# Fitting a helical minibinder to a mixed polar and aromatic surface

An exposed aromatic ring surrounded by charged and polar groups poses a chemical problem. A binder gains from covering the ring with nonpolar atoms, but any polar group it shields from water needs a new partner. Such a site lies on a putative Se/S carrier protein-like domain-containing protein from Eubacteriales, and the binder here is a 91-residue minibinder.

Target sequence, possibly one domain of the protein: MEYYYAGVEIRSHAFILERRLKDEGIKCEITYMPRELMTDLCNLGVRFQHENLRKAIDIIRHLGLPGCKLYKEVVTPDRLYYYDIHV

Starting binder: NSEEKSEEALANLVRDALEALRRKGFPPEDLEQAREPLTNLLIRLFVDGPVEVTRETASAATRKELRKSVPDISEKRLDRFVQIFVDFLFN

Structure prediction before any mutation:
């Protein structure tokens, strides 16, 4: 099961993004961001599954929240990796 | 469920915002009086309310709530409380 994390610079924007994704029918949840992704982001973001990726990208681009970044979570036997997905 | 996670995150957000206020010298009794009312306010704004919450609407709602929950607060302290709390949400 592959997951994606959308991070934001502004705390309230995480809740705005979650509401917009849910309003468009995307199953998602507020989450605390993985520590390694928090350099320029706040600690809150939104987590969702791969099946919603294309629709979520379109919504994020349309919404235009400043500094919003999207990451793919990849699970290996040894560790978790996070890869930047340009939006 | 995802709504429960959102409410928990908002409660934690209020706790952290009130800690920032405590560090700026606000009395602990005022902060404790405000904690549950402000948590319920944010749930109404972000979980149950309109899709778009702005700095302006959050400020007005926070001021109104604080006048009820901390009735002895001076206008000067109320202004500062609202600014710091809302800045925590939007900065």

All structures here, and every rise, fall or lack of change in binding, come from computation rather than measurement.

The target offers a helix carrying R11, S12, F15, I16, E18, R19 and K22, beside strands carrying E29, I30, Y32 and L44. The binder meets them with helices 1, 2 and 4 and a loop. Each round edits the parent sequence, meaning the best design so far, and is compared with it.

## Helices 1 and 2 and the target's helical face

What does E3K do near the start of binder helix 1? Computed binding goes up, and K3 joins the parent sequence. Old and new side chains alike only graze target K22, so the contacts do not explain the gain.

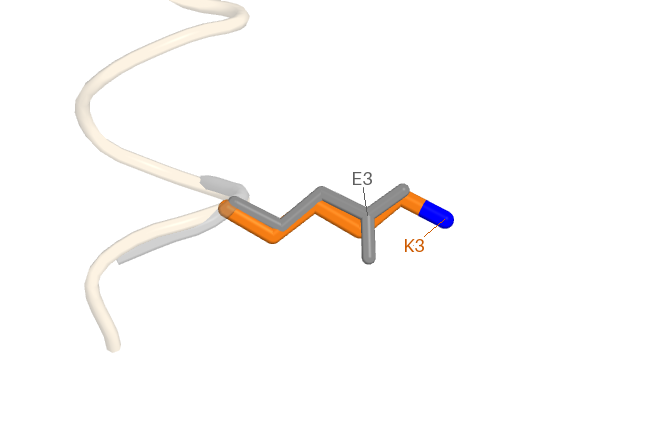
Binder edit E3K, with the old side chain gray and the new one orange; target residues, blue in these close-ups, are too distant to be drawn here. Each close-up shows one of several predicted models, with close polar atoms joined by dashes; the text goes by what most predictions agree on, which may be fewer bonds.

How does the binder respond to K5R+F46M? Computed binding goes down sharply, and the complex cannot be modelled reliably. In the parent, K5 forms a salt bridge with target E29, while F46 in helix 2 rests against target S12 and F15. Arginine keeps the charge but changes its geometry, and methionine replaces a rigid ring with a flexible chain. Either could be responsible.

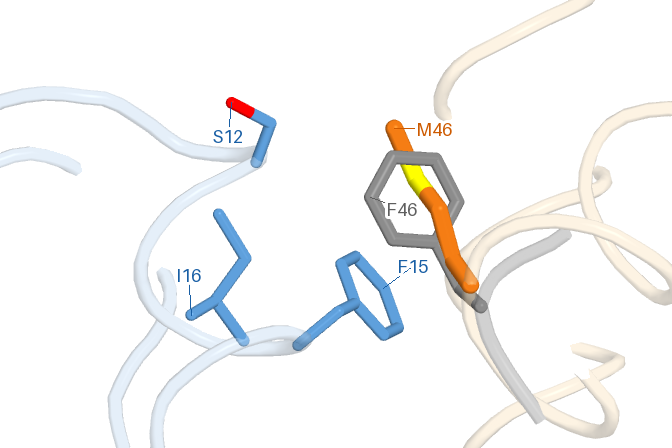
Binder edit F46M with target S12, F15 and I16.

What follows from D48Y in helix 2? This edit sends computed binding down. Both aspartate and tyrosine make only marginal contact with target R19. A negative charge near that arginine may help even without a close salt bridge, or the bulky ring may suit this spot poorly.

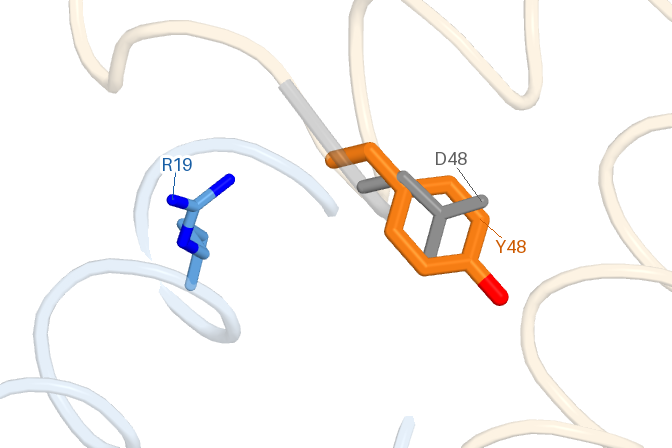
Binder edit D48Y with target R19.

How does L10M+F46Q fare? Computed binding goes far down, with no dependable placement of the binder. The parent's L10 and F46 both lie against target F15, approaching from different helices. A more flexible chain at one position and a polar amide at the other plausibly weaken that nonpolar cover, though their effects cannot be separated.

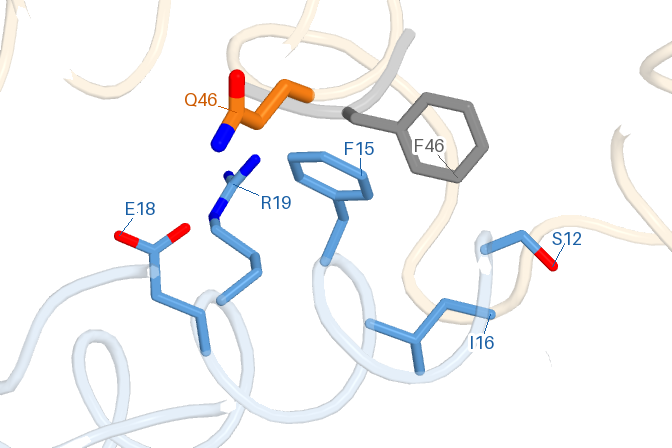
Binder edit F46Q, laid onto the earlier design's pose, with target S12, F15, I16, E18 and R19.

What happens with L31A, elsewhere in helix 2? There is a large drop in computed binding, and the binding arrangement becomes uncertain. L31 has no consistent contact with the target, so the interface offers no direct explanation. The leucine may support the binder's own fold, which the much smaller alanine could loosen.

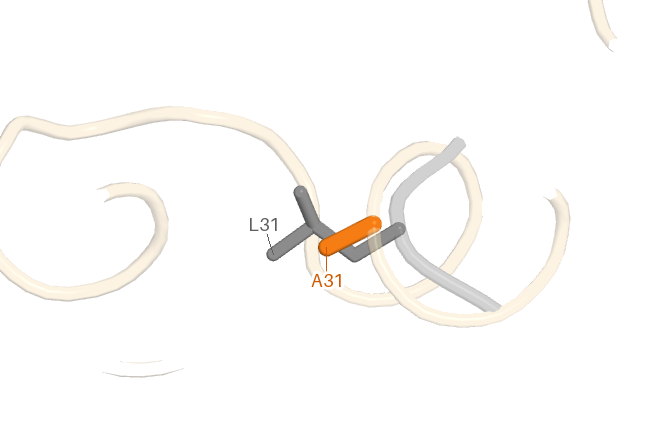
Binder edit L31A, laid onto the earlier design's pose, with no target residue near enough to draw.

What is the effect of L10K? Computed binding goes down steeply. Lysine still lies against target F15, and binder L13 now reaches that ring too, but binder F90 loses its contact with target S12. Lysine's hydrocarbon stem can touch a ring, yet its charged tip is costly to shield from water, which may unsettle the fit. Keeping a contact does not guarantee keeping its value.

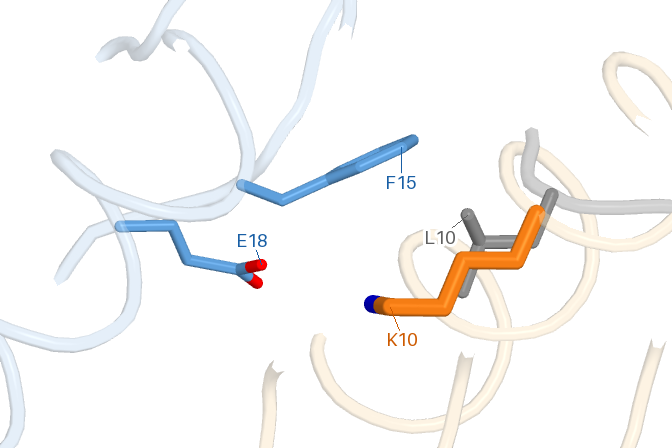
Binder edit L10K with target F15 and E18.

Where does F46V+D48E lead? It takes computed binding far down and leaves no trustworthy model of the complex. D48 only brushes target R19, and glutamate preserves its charge. Valine, however, is much shorter than the phenylalanine that covers target S12 and F15. That makes F46V the likelier cause, although this round does not isolate it.

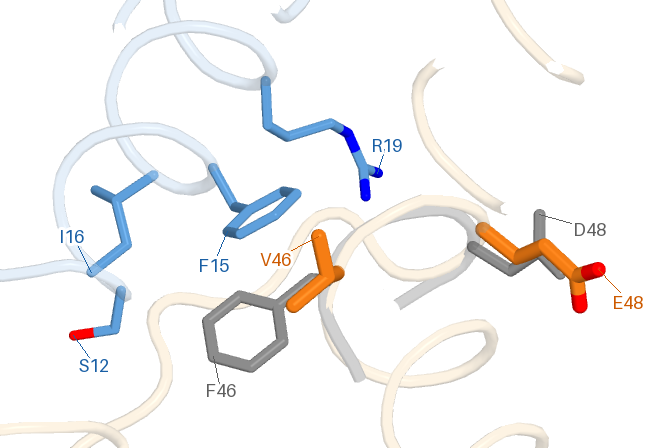
Binder edits F46V+D48E, laid onto the earlier design's pose, with target S12, F15, I16 and R19.

## Helix 1 between the target's helix and strands

What comes of E8R+L13T? Together they move computed binding up, and both enter the parent sequence. Position 8 makes no lasting target contact with either side chain, and T13 sits against target R11 as L13 did. A smaller, more polar neighbor might suit that arginine, or the charge reversal might help indirectly. The contacts do not settle it, and neither edit can take the credit alone.

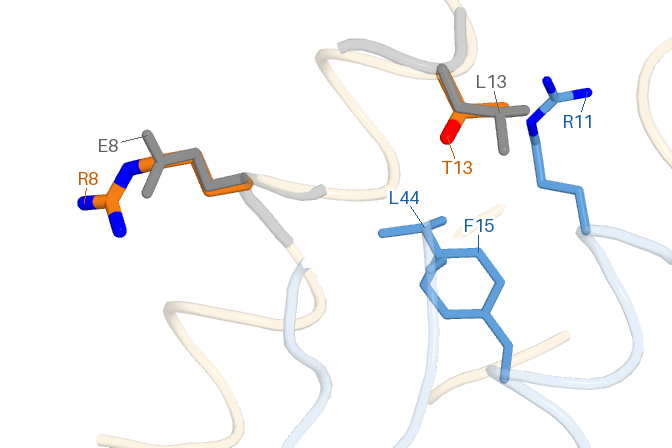
Binder edits E8R+L13T with target R11, F15 and L44.

What does A9G change? Computed binding goes down by a wide margin, and the binder has no reliable position on the target. The methyl group of A9 rests against target F15. Glycine removes it and also makes a helix easier to unwind, so both the contact and its support may suffer.

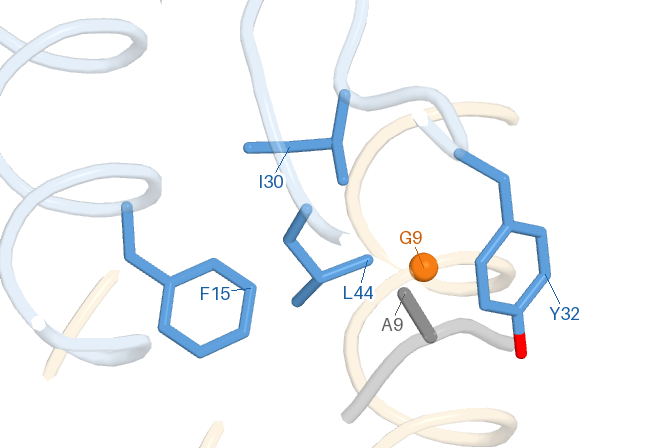
Binder edit A9G with target F15, I30, Y32 and L44.

And S6T, a turn earlier on the same helix? Computed binding goes up, so the parent sequence takes on T6. Serine donates a hydrogen bond to target E18. Threonine keeps that bond while also nestling against target F15, E18 and I30, and the backbone of binder F46 gains a hydrogen bond to target R19. The likely advantage is that threonine serves both sides of a chemical boundary, with a hydroxyl for the carboxylate and a methyl for the nonpolar surface.

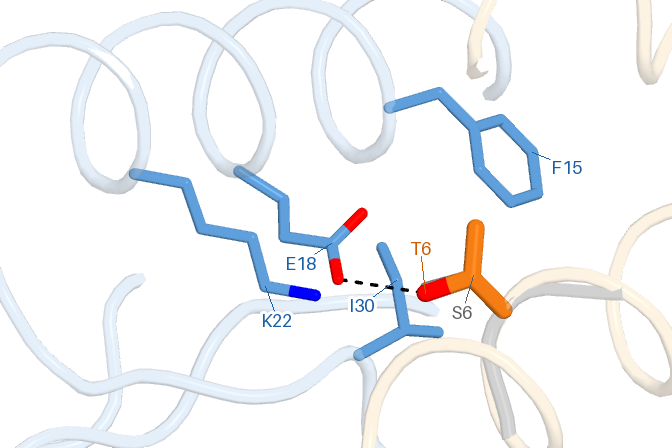
Binder edit S6T with target F15, E18, K22 and I30.

## The rim, helix 4 and the surroundings of target F15

What does D48E do by itself? Computed binding holds about steady, and the parent keeps D48. Glutamate, like aspartate, only skims target R19. Set beside D48Y, this fits a mild preference for an acidic or less bulky residue. It also strengthens the suspicion that F46V caused the earlier paired loss, though the parent has since changed.

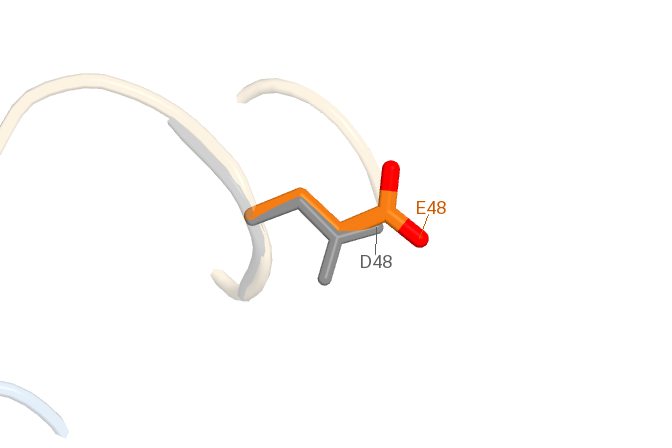
Binder edit D48E, with no target residue near enough to draw.

How does F90M affect helix 4? It leaves computed binding essentially unchanged and is not carried forward. F90 lies against target S12, whereas methionine makes only glancing contact with target I10 and S12. The ring therefore seems dispensable, perhaps because neighboring binder F88 and L89 hold target R11 and S12 through backbone hydrogen bonds.

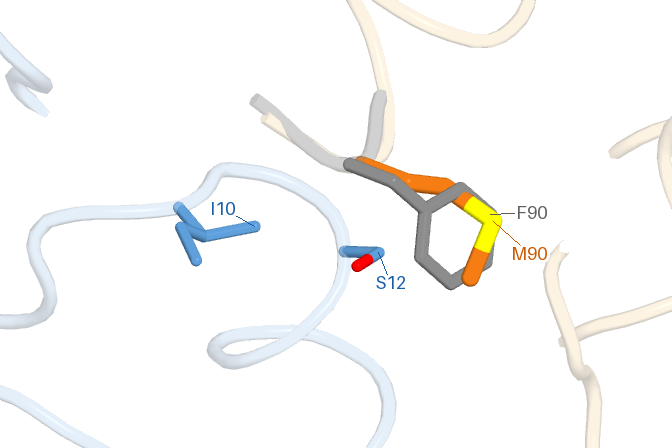
Binder edit F90M with target I10 and S12.

What results from S2I+T6V? Down goes computed binding, by a large amount, and no convincing complex is predicted. In the parent, S2 hydrogen-bonds to target K22 and touches E29, while T6 hydrogen-bonds to target E18. Valine resembles threonine in shape, but neither new side chain has a hydroxyl. Leaving charged target groups against hydrocarbon is a plausible cause, with each edit's share unknown.

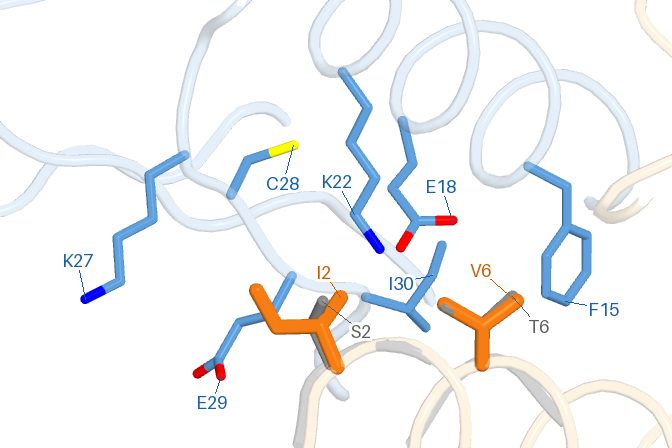
Binder edits S2I+T6V, laid onto the earlier design's pose, with target F15, E18, K22, K27, C28, E29 and I30.

What about D30L in helix 2? Computed binding stays roughly level, and D30 remains. Neither residue has a persistent contact with the target. Unlike its neighbor L31, this position seems to matter little to either the interface or the fold.

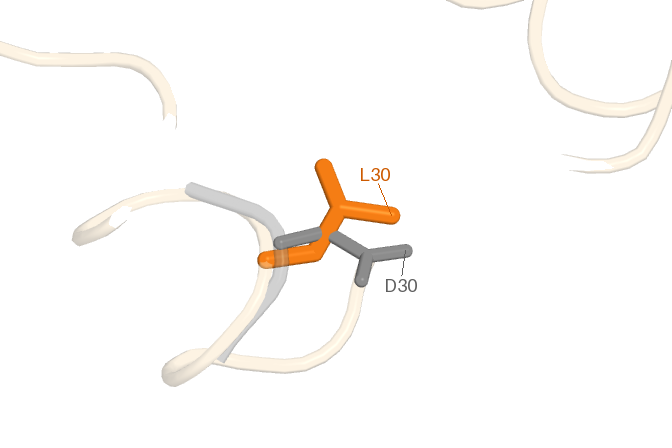
Binder edit D30L, with no target residue near enough to draw.

How does A9V compare with the parent? Computed binding scarcely moves, so A9 stays. Valine keeps the contact with target F15 and extends to target I30, Y32 and L44. Meanwhile binder K5 gains a hydrogen bond to the backbone of target I30 but no longer lies snugly against E29. The wider contact may be offset by that shift or by valine's weaker preference for helices. Together with A9G, this suggests that a small nonpolar side chain is needed and that extra size adds little.

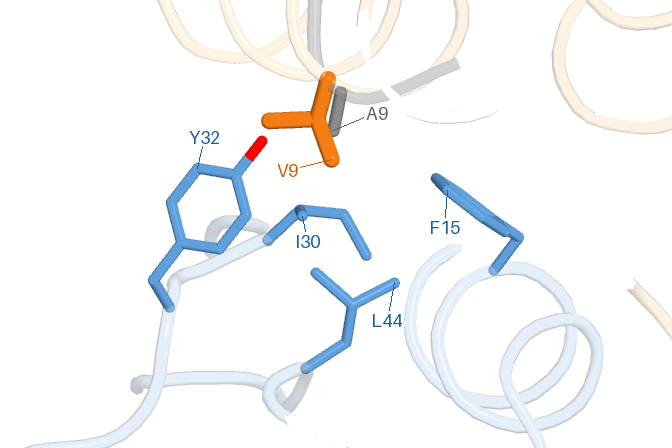
Binder edit A9V with target F15, I30, Y32 and L44.

What does F46S+F90L bring? Computed binding goes down heavily, and the binder's placement is no longer credible. The parent's F46 covers target S12, F15 and I16, with its backbone bonded to R19, and F90 touches S12. Serine cannot supply that broad nonpolar surface. Since position 90 tolerates methionine, F46S is the stronger suspect, but F90L is untested alone.

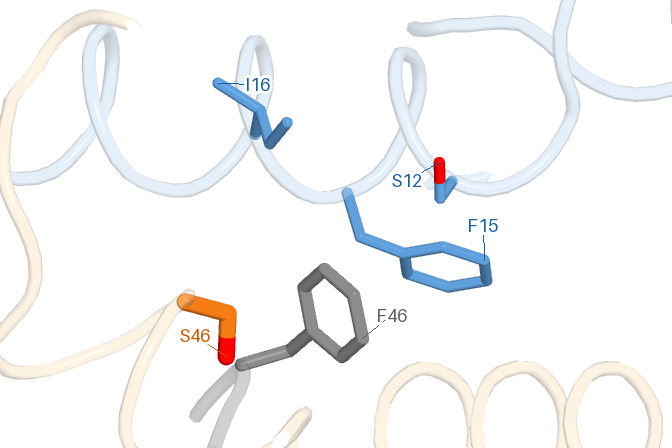
Binder edit F46S with target S12, F15 and I16.

## The whole interface

The best design is the one reached with S6T. It carries E3K+S6T+E8R+L13T, its computed binding is far above that of the start, and its interface is predicted with confidence.

Final binder: NSKEKTERALANTVRDALEALRRKGFPPEDLEQAREPLTNLLIRLFVDGPVEVTRETASAATRKELRKSVPDISEKRLDRFVQIFVDFLFN

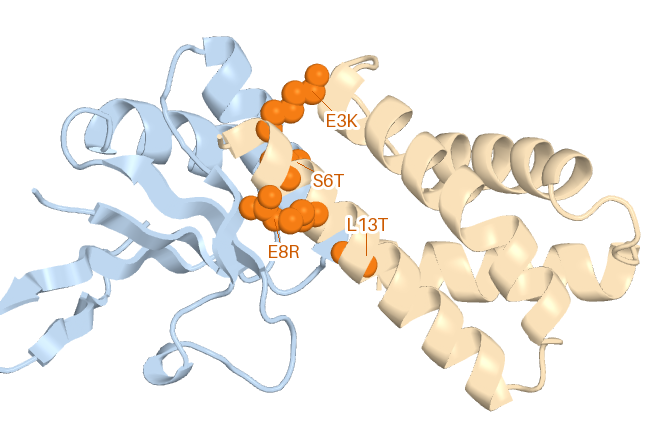
The final complex, with the target pale blue, the binder pale orange and the side chains that differ from the start shown as orange spheres.

## What this target wants

The predictions favor nonpolar cover for target F15, supplied by binder A9, L10 and F46. Position 9 suits alanine or valine, and position 10 favors leucine over lysine. Position 46 appears to want its aromatic ring: every replacement accompanies a large predicted loss, although always alongside another edit.

Around that center, the predictions favor polar partners. Threonine at binder position 6 bonds to target E18 while touching F15 and I30. Binder S2 pairs with target K22, K5 with E29, and N12 with Y32, though none of these is edited alone. Backbone groups of binder F46, V47 and G49 hold target R19, and those of F88 and L89 hold R11 and S12, so their geometry is probably worth preserving.

At the margins, the models favor K3, R8 together with T13, and an acidic residue at 48, while allowing some freedom at 30 and 90. They argue against glycine at 9, lysine at 10, tyrosine at 48, removing the hydroxyls at 2 and 6 together, and shrinking L31 to alanine, even though that leucine lies outside the interface.